# Design review: a minibinder against archaeal dihydroneopterin aldolase

A glycine in a strand marks this site on an archaeal dihydroneopterin aldolase. Having no side chain, it leaves its backbone open to a partner. A serine and a proline follow it, with a helical face and a pair of aromatic loop residues nearby.

Target sequence: MAGNKITDRDNALFEAGIKLGALYHQFTGSPVNLRTASSLEQAIQESISVQPFVESISVKIDRDLLKSKLNSEFGYTELQGPMLDVKITVKYGSSRVKVAMEFDSELNYPLMKIESLE

Starting minibinder, 90 residues: QKKSKKYAAISVLKEFGKPVFKVFLGIDLESDTFDLSNLGKDFSSVDEVIEYLKENPDITEGGFMADKDDKNDSYYLELKKRLEEYFKNQ

Co-folded model of the target and the binder:
Amino acid sequence: MAGNKITDRDNALFEAGIKLGALYHQFTGSPVNLRTASSLEQAIQESISVQPFVESISVKIDRDLLKSKLNSEFGYTELQGPMLDVKITVKYGSSRVKVAMEFDSELNYPLMKIESLE
Amino acid sequence: QKKSKKYAAISVLKEFGKPVFKVFLGIDLESDTFDLSNLGKDFSSVDEVIEYLKENPDITEGGFMADKDDKNDSYYLELKKRLEEYFKNQ
């Protein structure tokens, strides 16, 4: 019986995963340079923070990697997974979970990891 | 540098083996603010991208970026050719 019961924690993790996946697909490809990076961080945070169950979100864009990728022809680059460090806290019923998205260079993949469960 | 509200930034992404063309209109990369109304719009074909630009005639300049691995694909080459022709006439 316990192995078949869906918990608030299960739903919280599911919601956190969907939100991180949606964030990744919505915002990768966005034009960005060093002048606009802070405002883009804020725009991503605002876009996600208004969704149900989101308690908090933190988005950081790696400025060193961004600088190394700037296109001399256009003066900007596209936002890429390796640049993103995202943490989201979701509260669903009685459960609170914190999940991070950090690009894994070995897997070439935006790896989503559970950081804490309450 | 005069990147202005007349500029479109276009990114070519790949989702499940298919190209996605993400178009951002009116981007001012000389500003330090990002306007949420400038969120990108996704299209699945080059025809759709060109029609979208035609619906927004104050956009007279643009640039596009794609994954390095996509630069020899037919959809990339088609986009490049058609965008160059489109903006040349603006």
């Amino acid at each position: 019986m316990a192995g078949n019961k869906i918990t608030d924690r299960d739903n919280a993790l599911f919601e956190a995963g969907i939100k991180l996946g949606a964030l990744y697909h919505q915002f990768t490809g966005s034009p960005v340079n060093l002048r606009t990076a802070s405002s883009l961080e804020q725009a991503i945070q605002e876009s996600i923070s208004v969704q149900p169950f989101v308690e908090s979100i933190s988005v950081k864009i790696d400025r060193d990697l961004l600088k190394s990728k700037l296109n001399s022809e256009f003066g900007y680059t596209e936002l890429q997974g390796p640049m993103l460090d995202v943490k989201i806290t979701v509260k669903y019923g009685s459960s609170r979970v914190k999940v991070a998205m950090e690009f894994d260079s070995e897997l070439n993949y935006p790896l989503m990891k559970i950081e804490s469960l309450e | 540098q005069k990147k202005s509200k007349k500029y479109a930034a276009i990114s070519v992404l790949k989702e499940f083996g298919k190209p996605v063309f993400k178009v951002f209109l009116g981007i001012d990369l000389e500003s330090d603010t990002f306007d949420l109304s400038n969120l990108g719009k996704d299209f699945s074909s080059v025809d759709e991208v060109i029609e979208y630009l035609k619906e927004n005639p104050d956009i007279t300049e643009g640039g596009f970026m794609a994954d390095k691995d996509d630069k020899n694909d037919s959809y990339y080459l088609e986009l490049k050719k058609r965008l160059e022709e489109y903006f040349k006439n603006q």

All structures and outcomes here come from comparing computed models, and none is measured.

In the starting design, binder strand residues Ala9, Ser11, Leu13, Phe24 and Ile27 cover the target's Gly29–Ser30–Pro31 stretch. A binder loop sets Phe34 and Leu36 against the target helix bearing Ala43, while binder Tyr7, Leu29 and Met65 gather around target Tyr76. Each mutant is made from, and compared with, the current lead, meaning the best design so far.

## 1. K22E and F34I

Together, K22E and F34I are predicted to impair binding severely. In the lead, binder Lys22 hydrogen-bonds to the backbone of target His25, and binder Phe34 rests on target Ser39, Leu40 and Ala43. The mutant cannot be placed reliably, so its contacts are unknown. Glutamate cannot replace lysine as a hydrogen-bond donor, and isoleucine lacks the broad ring, so either substitution could be responsible.

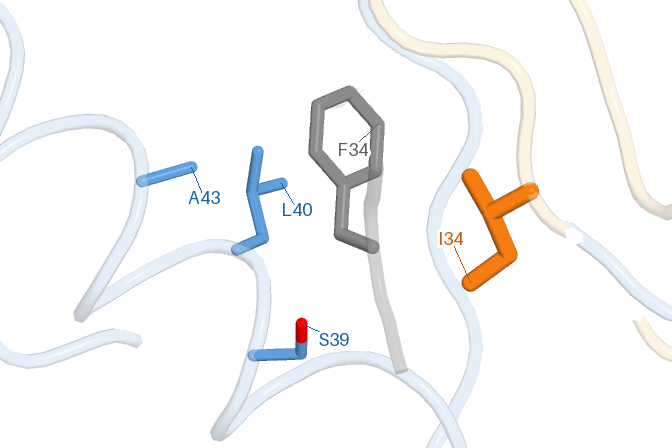
F34I laid onto the earlier design's pose, with the old side chain gray, the new one orange, and target Ser39, Leu40 and Ala43 blue. Dashes in these pictures mark polar contacts in a single prediction; the discussion ignores those that don't recur across predictions.

## 2. L36W

The L36W mutant underperforms in silico. Binder Leu36 touches target Ala43, and tryptophan reaches target Leu40 as well. However, binder Ala9 leaves target Tyr76, and the backbone of binder Leu29 loses its hydrogen bond to target Arg35. The larger ring may fit against the helix only by shifting its neighbors.

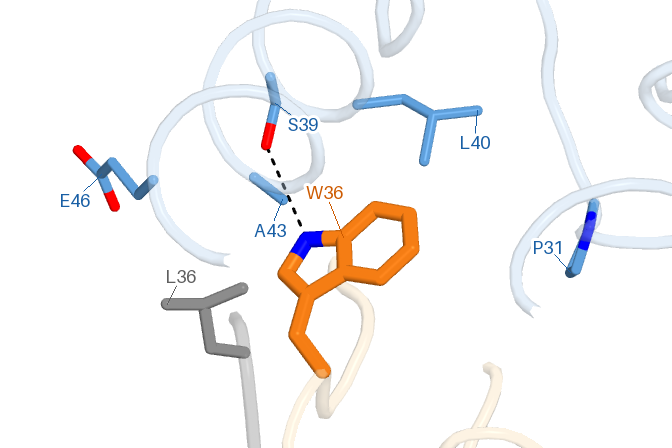
L36W beside target Pro31, Ser39, Leu40, Ala43 and Glu46.

## 3. E30F

E30F is predicted to improve binding, and this mutant becomes the current lead. Both the old and new loop side chains only graze target Arg35. Next door, binder Leu29 gains contact with target Phe74 but loses its backbone bond to Arg35, and binder Ala9 leaves target Tyr76. The benefit may come from a resettled loop, since the phenylalanine's own contacts do not explain it.

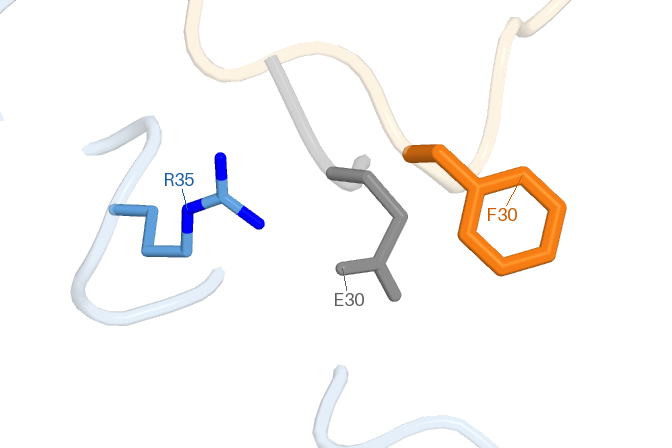
E30F near target Arg35.

## 4. L29I and F34D

With L29I and F34D, predicted affinity is far lower. Binder Leu29 normally lies against target Phe74 and Tyr76, and binder Phe34 spans target Ser30 and the helix. No dependable complex emerges for the mutant. Burying a charged aspartate beside target Leu40 and Ala43 is probably costly, though its effect cannot be separated from that of the isoleucine.

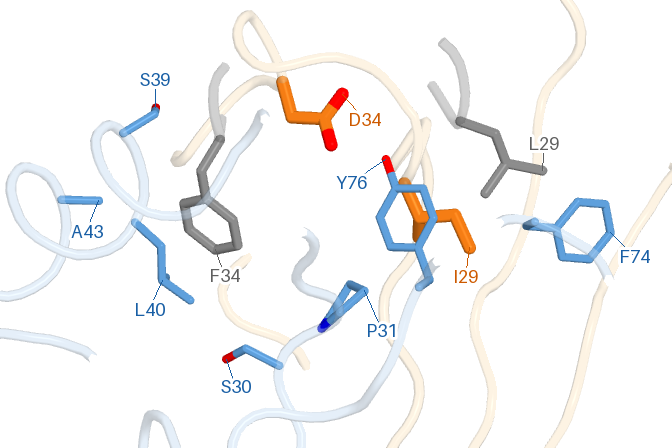
F34D and L29I laid onto the earlier design's pose, with target Ser30, Pro31, Ser39, Leu40, Ala43, Phe74 and Tyr76.

## 5. L29V and L39P

Combining L29V with L39P is predicted to be harmful. Binder Val29 still meets target Tyr76, but lacks leucine's backbone bond to it and no longer reaches target Phe74. Binder Leu39 had brushed target Gln26 and Phe27, whereas proline makes no lasting contact. The shorter valine, a loop constrained by proline, or both could account for the decline.

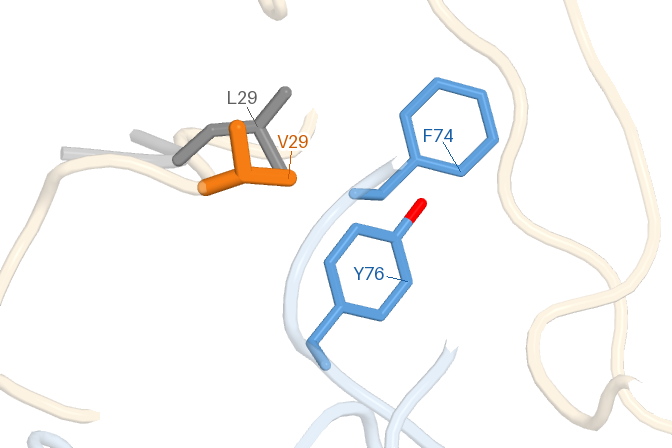
L29V with target Phe74 and Tyr76.

## 6. L39F

Predicted binding is much weaker with L39F. The binder's new ring settles against target Gln26 and Phe27, which leucine only skimmed. Binder Asp42 gains a hydrogen bond to target His25, while binder Ile27 loses target Pro31. These changes do not explain so large a drop, and they show that added contact need not make a better design.

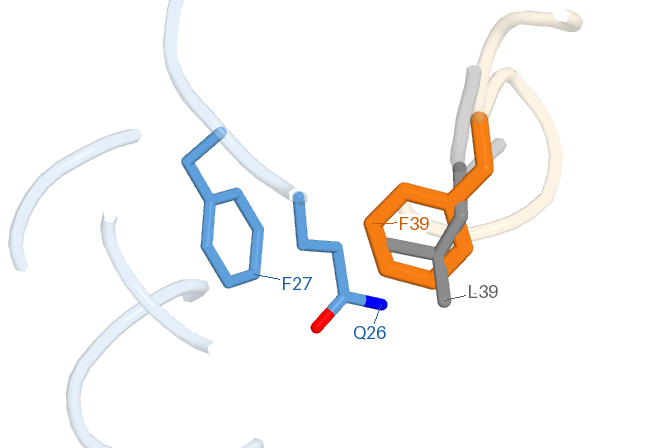
L39F with target Gln26 and Phe27.

## 7. F24Y and D67L

The mutant carrying F24Y and D67L outperforms the current lead in silico and replaces it, keeping E30F. Binder Tyr24 retains the ring's contacts with target Gly29, Ser30 and Pro31, and adds hydrogen bonds to the backbone and side chain of Ser30. On another binder strand, Asp67 had touched target Asn71, whereas Leu67 lies against target Pro31, Thr77 and Glu78.

Elsewhere, binder Leu29 regains its backbone bond to target Arg35, and binder Leu39 meets target Gln26. Binder Lys22 moves off target Gly29, and binder Ile27 and Met65 leave target Pro31. A hydroxyl with polar partners and a nonpolar side chain beside proline both make chemical sense, but neither substitution can take the credit alone.

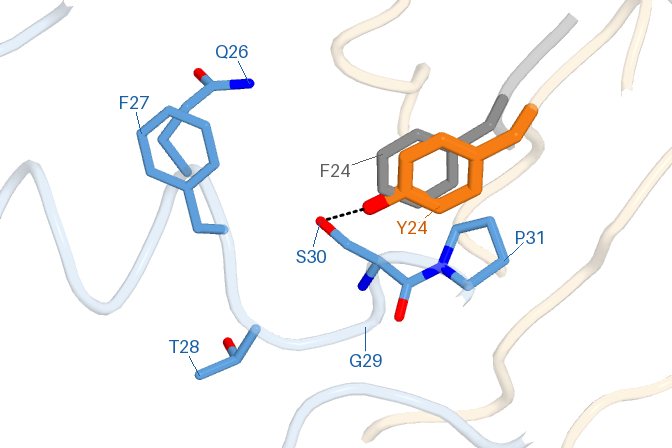
F24Y beside the target stretch from Gln26 to Pro31.

## 8. L36F and D69G

L36F with D69G is predicted to be very harmful. In the lead, binder Leu36 contacts target Phe27 and Ala43, and binder Asp69 lies just within reach of target Asn71. The mutant has no trustworthy placement. Crowding at position 36 would agree with the tryptophan result, although glycine might also loosen its own loop.

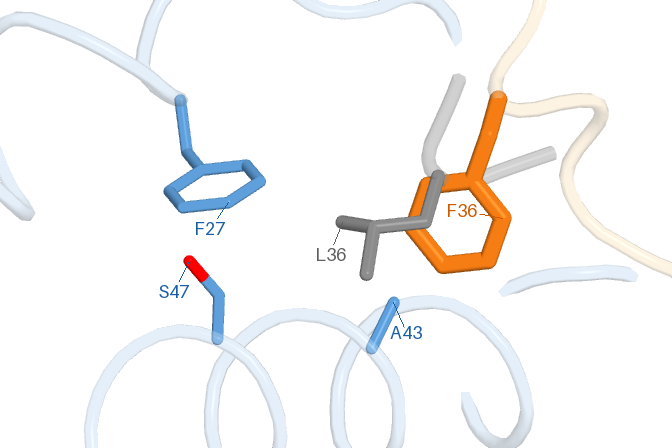
L36F with target Phe27, Ala43 and Ser47.

## 9. F34K and L67R

F34K and L67R together lower predicted affinity sharply. They replace the binder's ring on target Ser39, Leu40 and Ala43 and its leucine beside target Pro31, and the modelled complex becomes too uncertain to read. Both put a charge where a nonpolar group was nestled, which probably outweighs any attraction between arginine and target Glu78.

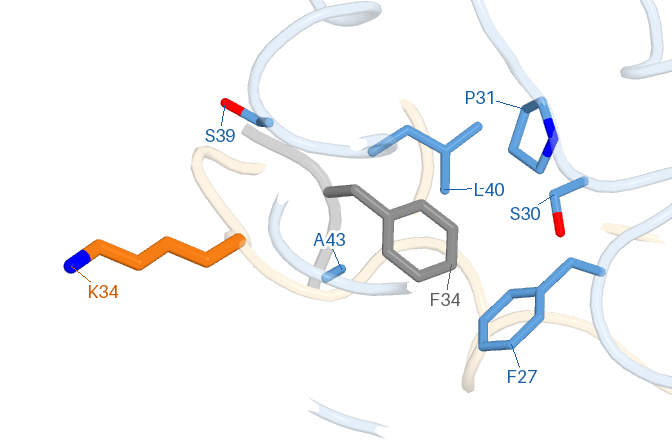
F34K among target Phe27, Ser30, Pro31, Ser39, Leu40 and Ala43.

## 10. L13F and E84K

The mutant with L13F and E84K underperforms by a wide margin in silico. Binder Leu13 covers target Gly29, but phenylalanine holds no stable contact. Binder Ser11 also loses its hydrogen bond to that glycine and its contacts with target Gly29 and Glu78, though binder Ile27 returns to target Pro31. The ring may be too bulky for such a close approach. Binder position 84, in a helix, has no persistent target contact in either form, but an indirect effect of reversing its charge remains possible.

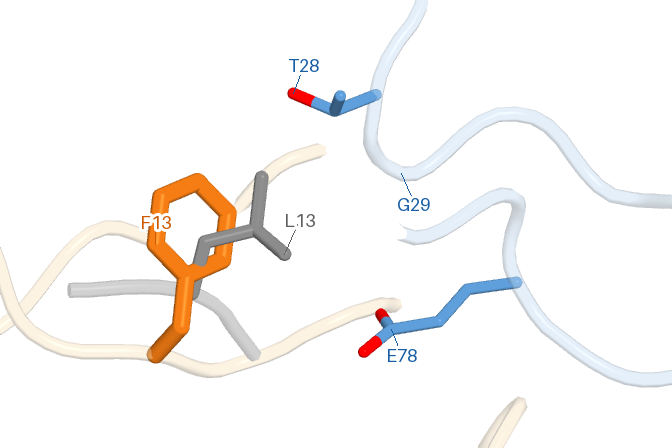
L13F with target Thr28, Gly29 and Glu78.

## 11. D69P

D69P is predicted to be harmless but brings no clear gain, so the current lead stands. Proline sits more fully against target Asn71 than the binder's aspartate did. Meanwhile, binder Asp32 exchanges its salt bridge with target Arg35 for simple contact, and binder Leu29 loses its backbone bond to target Tyr76. The gains and losses may cancel.

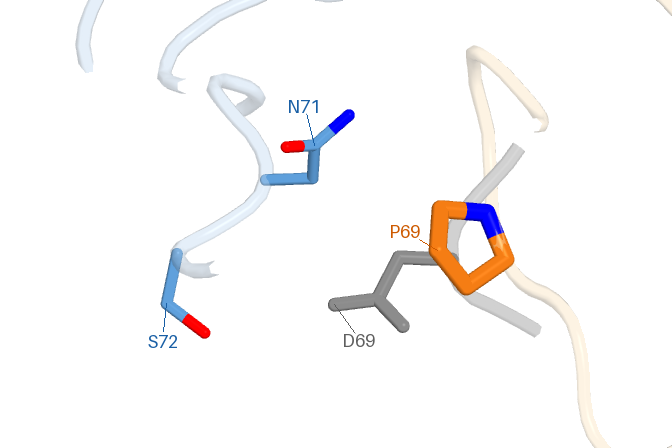
D69P beside target Asn71 and Ser72.

## 12. L29W

L29W is predicted to impair binding greatly. Tryptophan keeps the binder's contacts with target Phe74 and Tyr76, but the backbone bond to target Arg35 disappears. Binder Ala9 leaves target Pro31 and binder Leu39 leaves target Phe27, while binder Lys22 gains a bond to the backbone of target Thr28. These scattered changes suggest that the large ring alters how the whole binder sits.

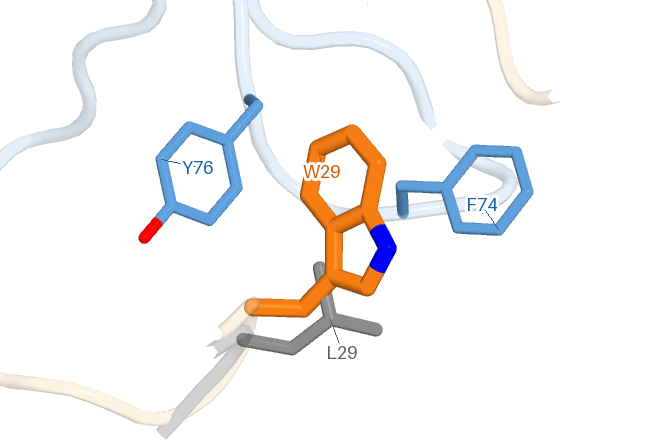
L29W against target Phe74 and Tyr76.

## 13. T33Q and F64V

With T33Q and F64V, predicted binding is weaker. Both original binder residues are marginal to the interface, whereas Gln33 hydrogen-bonds to target Ser39 and the Val64 backbone bonds to target Asn71. Binder Lys22 and Ile27 gain contacts too. However, binder Ala9 moves from target Pro31 to Phe74, binder Leu29 loses its bond to target Tyr76, and binder Asp32 loses its salt bridge to target Arg35. The new interactions seem not to repay those losses.

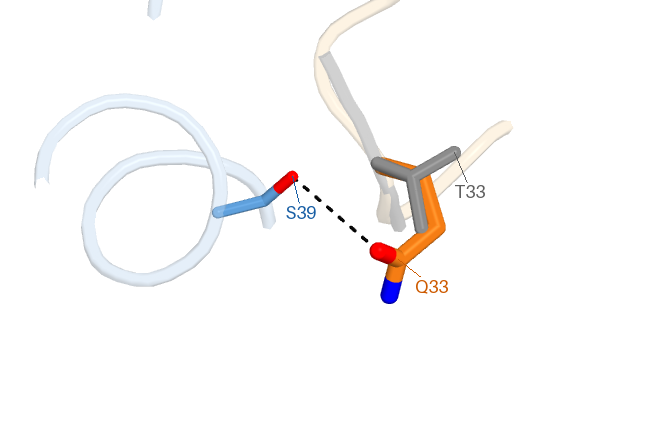
T33Q next to target Ser39.

## 14. Y24L and L29V

Pairing Y24L with L29V leaves predicted affinity far lower. No reliable binding arrangement is found. Leucine cannot reproduce binder Tyr24's side-chain hydrogen bonds to target Ser30 or its flat cover over target Gly29 and Pro31. Binder Val29 falls short of target Phe74 in mutant 5, so both substitutions may contribute.

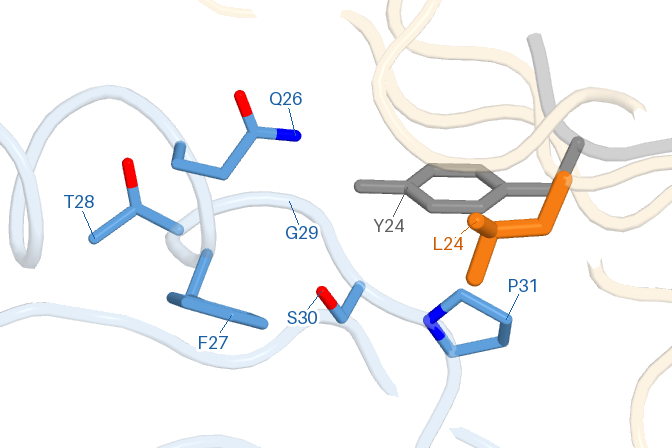
Y24L laid onto the earlier design's pose, with target Gln26 through Pro31.

## 15. K68S

K68S is predicted to be helpful and is carried into the current lead. Lysine and serine at this binder loop position both make only glancing contact with target Glu78. The gain in contacts lies elsewhere, where binder Lys22 bonds to the backbone of target Thr28. That bond also appears in mutants 12 and 13, so the contacts offer no clear explanation.

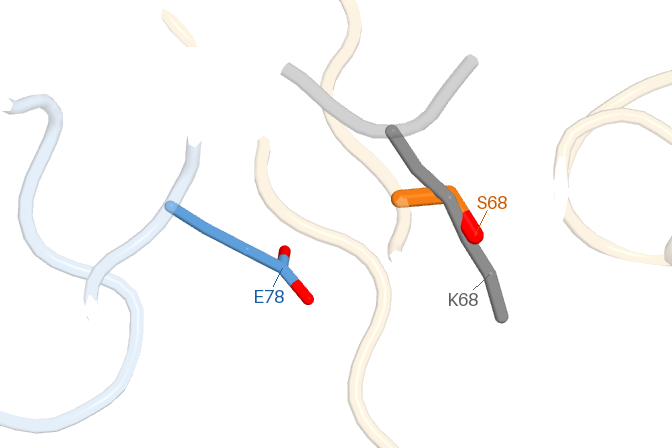
K68S near target Glu78.

## 16. L67F

L67F leaves predicted binding essentially unchanged and is not kept. Phenylalanine preserves the binder's contacts with target Tyr76, Thr77 and Glu78 but gives up Pro31. Binder Tyr24 gains a hydrogen bond to the side chain of target Ser30, while binder Ser11 leaves target Glu78 and binder Lys22 loses its bonds to target His25 and Thr28. Position 67 appears to accept either nonpolar side chain.

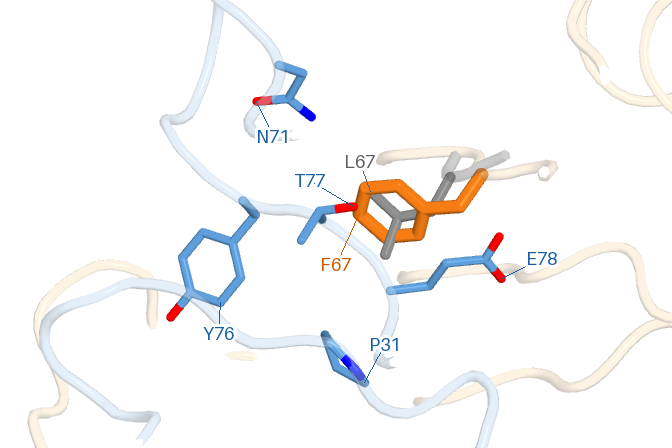
L67F among target Pro31, Asn71, Tyr76, Thr77 and Glu78.

## The final design and what the target favors

The best design combines F24Y, E30F, D67L and K68S. Its predicted binding is far stronger than that of the start, and its interface is modelled with confidence.

Final sequence: QKKSKKYAAISVLKEFGKPVFKVYLGIDLFSDTFDLSNLGKDFSSVDEVIEYLKENPDITEGGFMALSDDKNDSYYLELKKRLEEYFKNQ

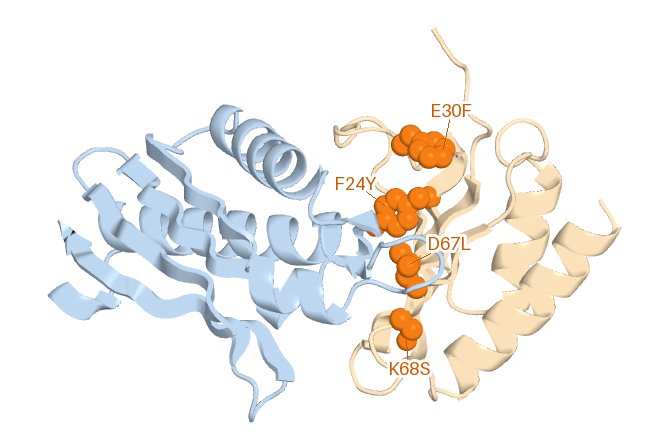
The whole final complex, with the target pale blue, the binder pale orange and side chains that differ from the start as orange spheres.

The predictions favor close cover of target Gly29, Ser30 and Pro31. The binder supplies this through Tyr24, a ring that can also hydrogen-bond, supported by small Ala9 and Ser11 and aliphatic Leu13, with Lys22 bonding to nearby target backbone. Around that center, the favored designs place binder Phe34 on the target helix, Leu29 against target Phe74 and Tyr76, and leucine or phenylalanine at binder position 67 beside target Thr77. Support for Tyr24, Leu13 and Phe34 comes from paired substitutions, so their individual importance is inferred.

The predictions disfavor aromatic replacements for binder Leu29, Leu36 and Leu39, and probably Leu13, as well as charge at position 34 and possibly 67. They favor preserving the central fit over adding contacts at its expense.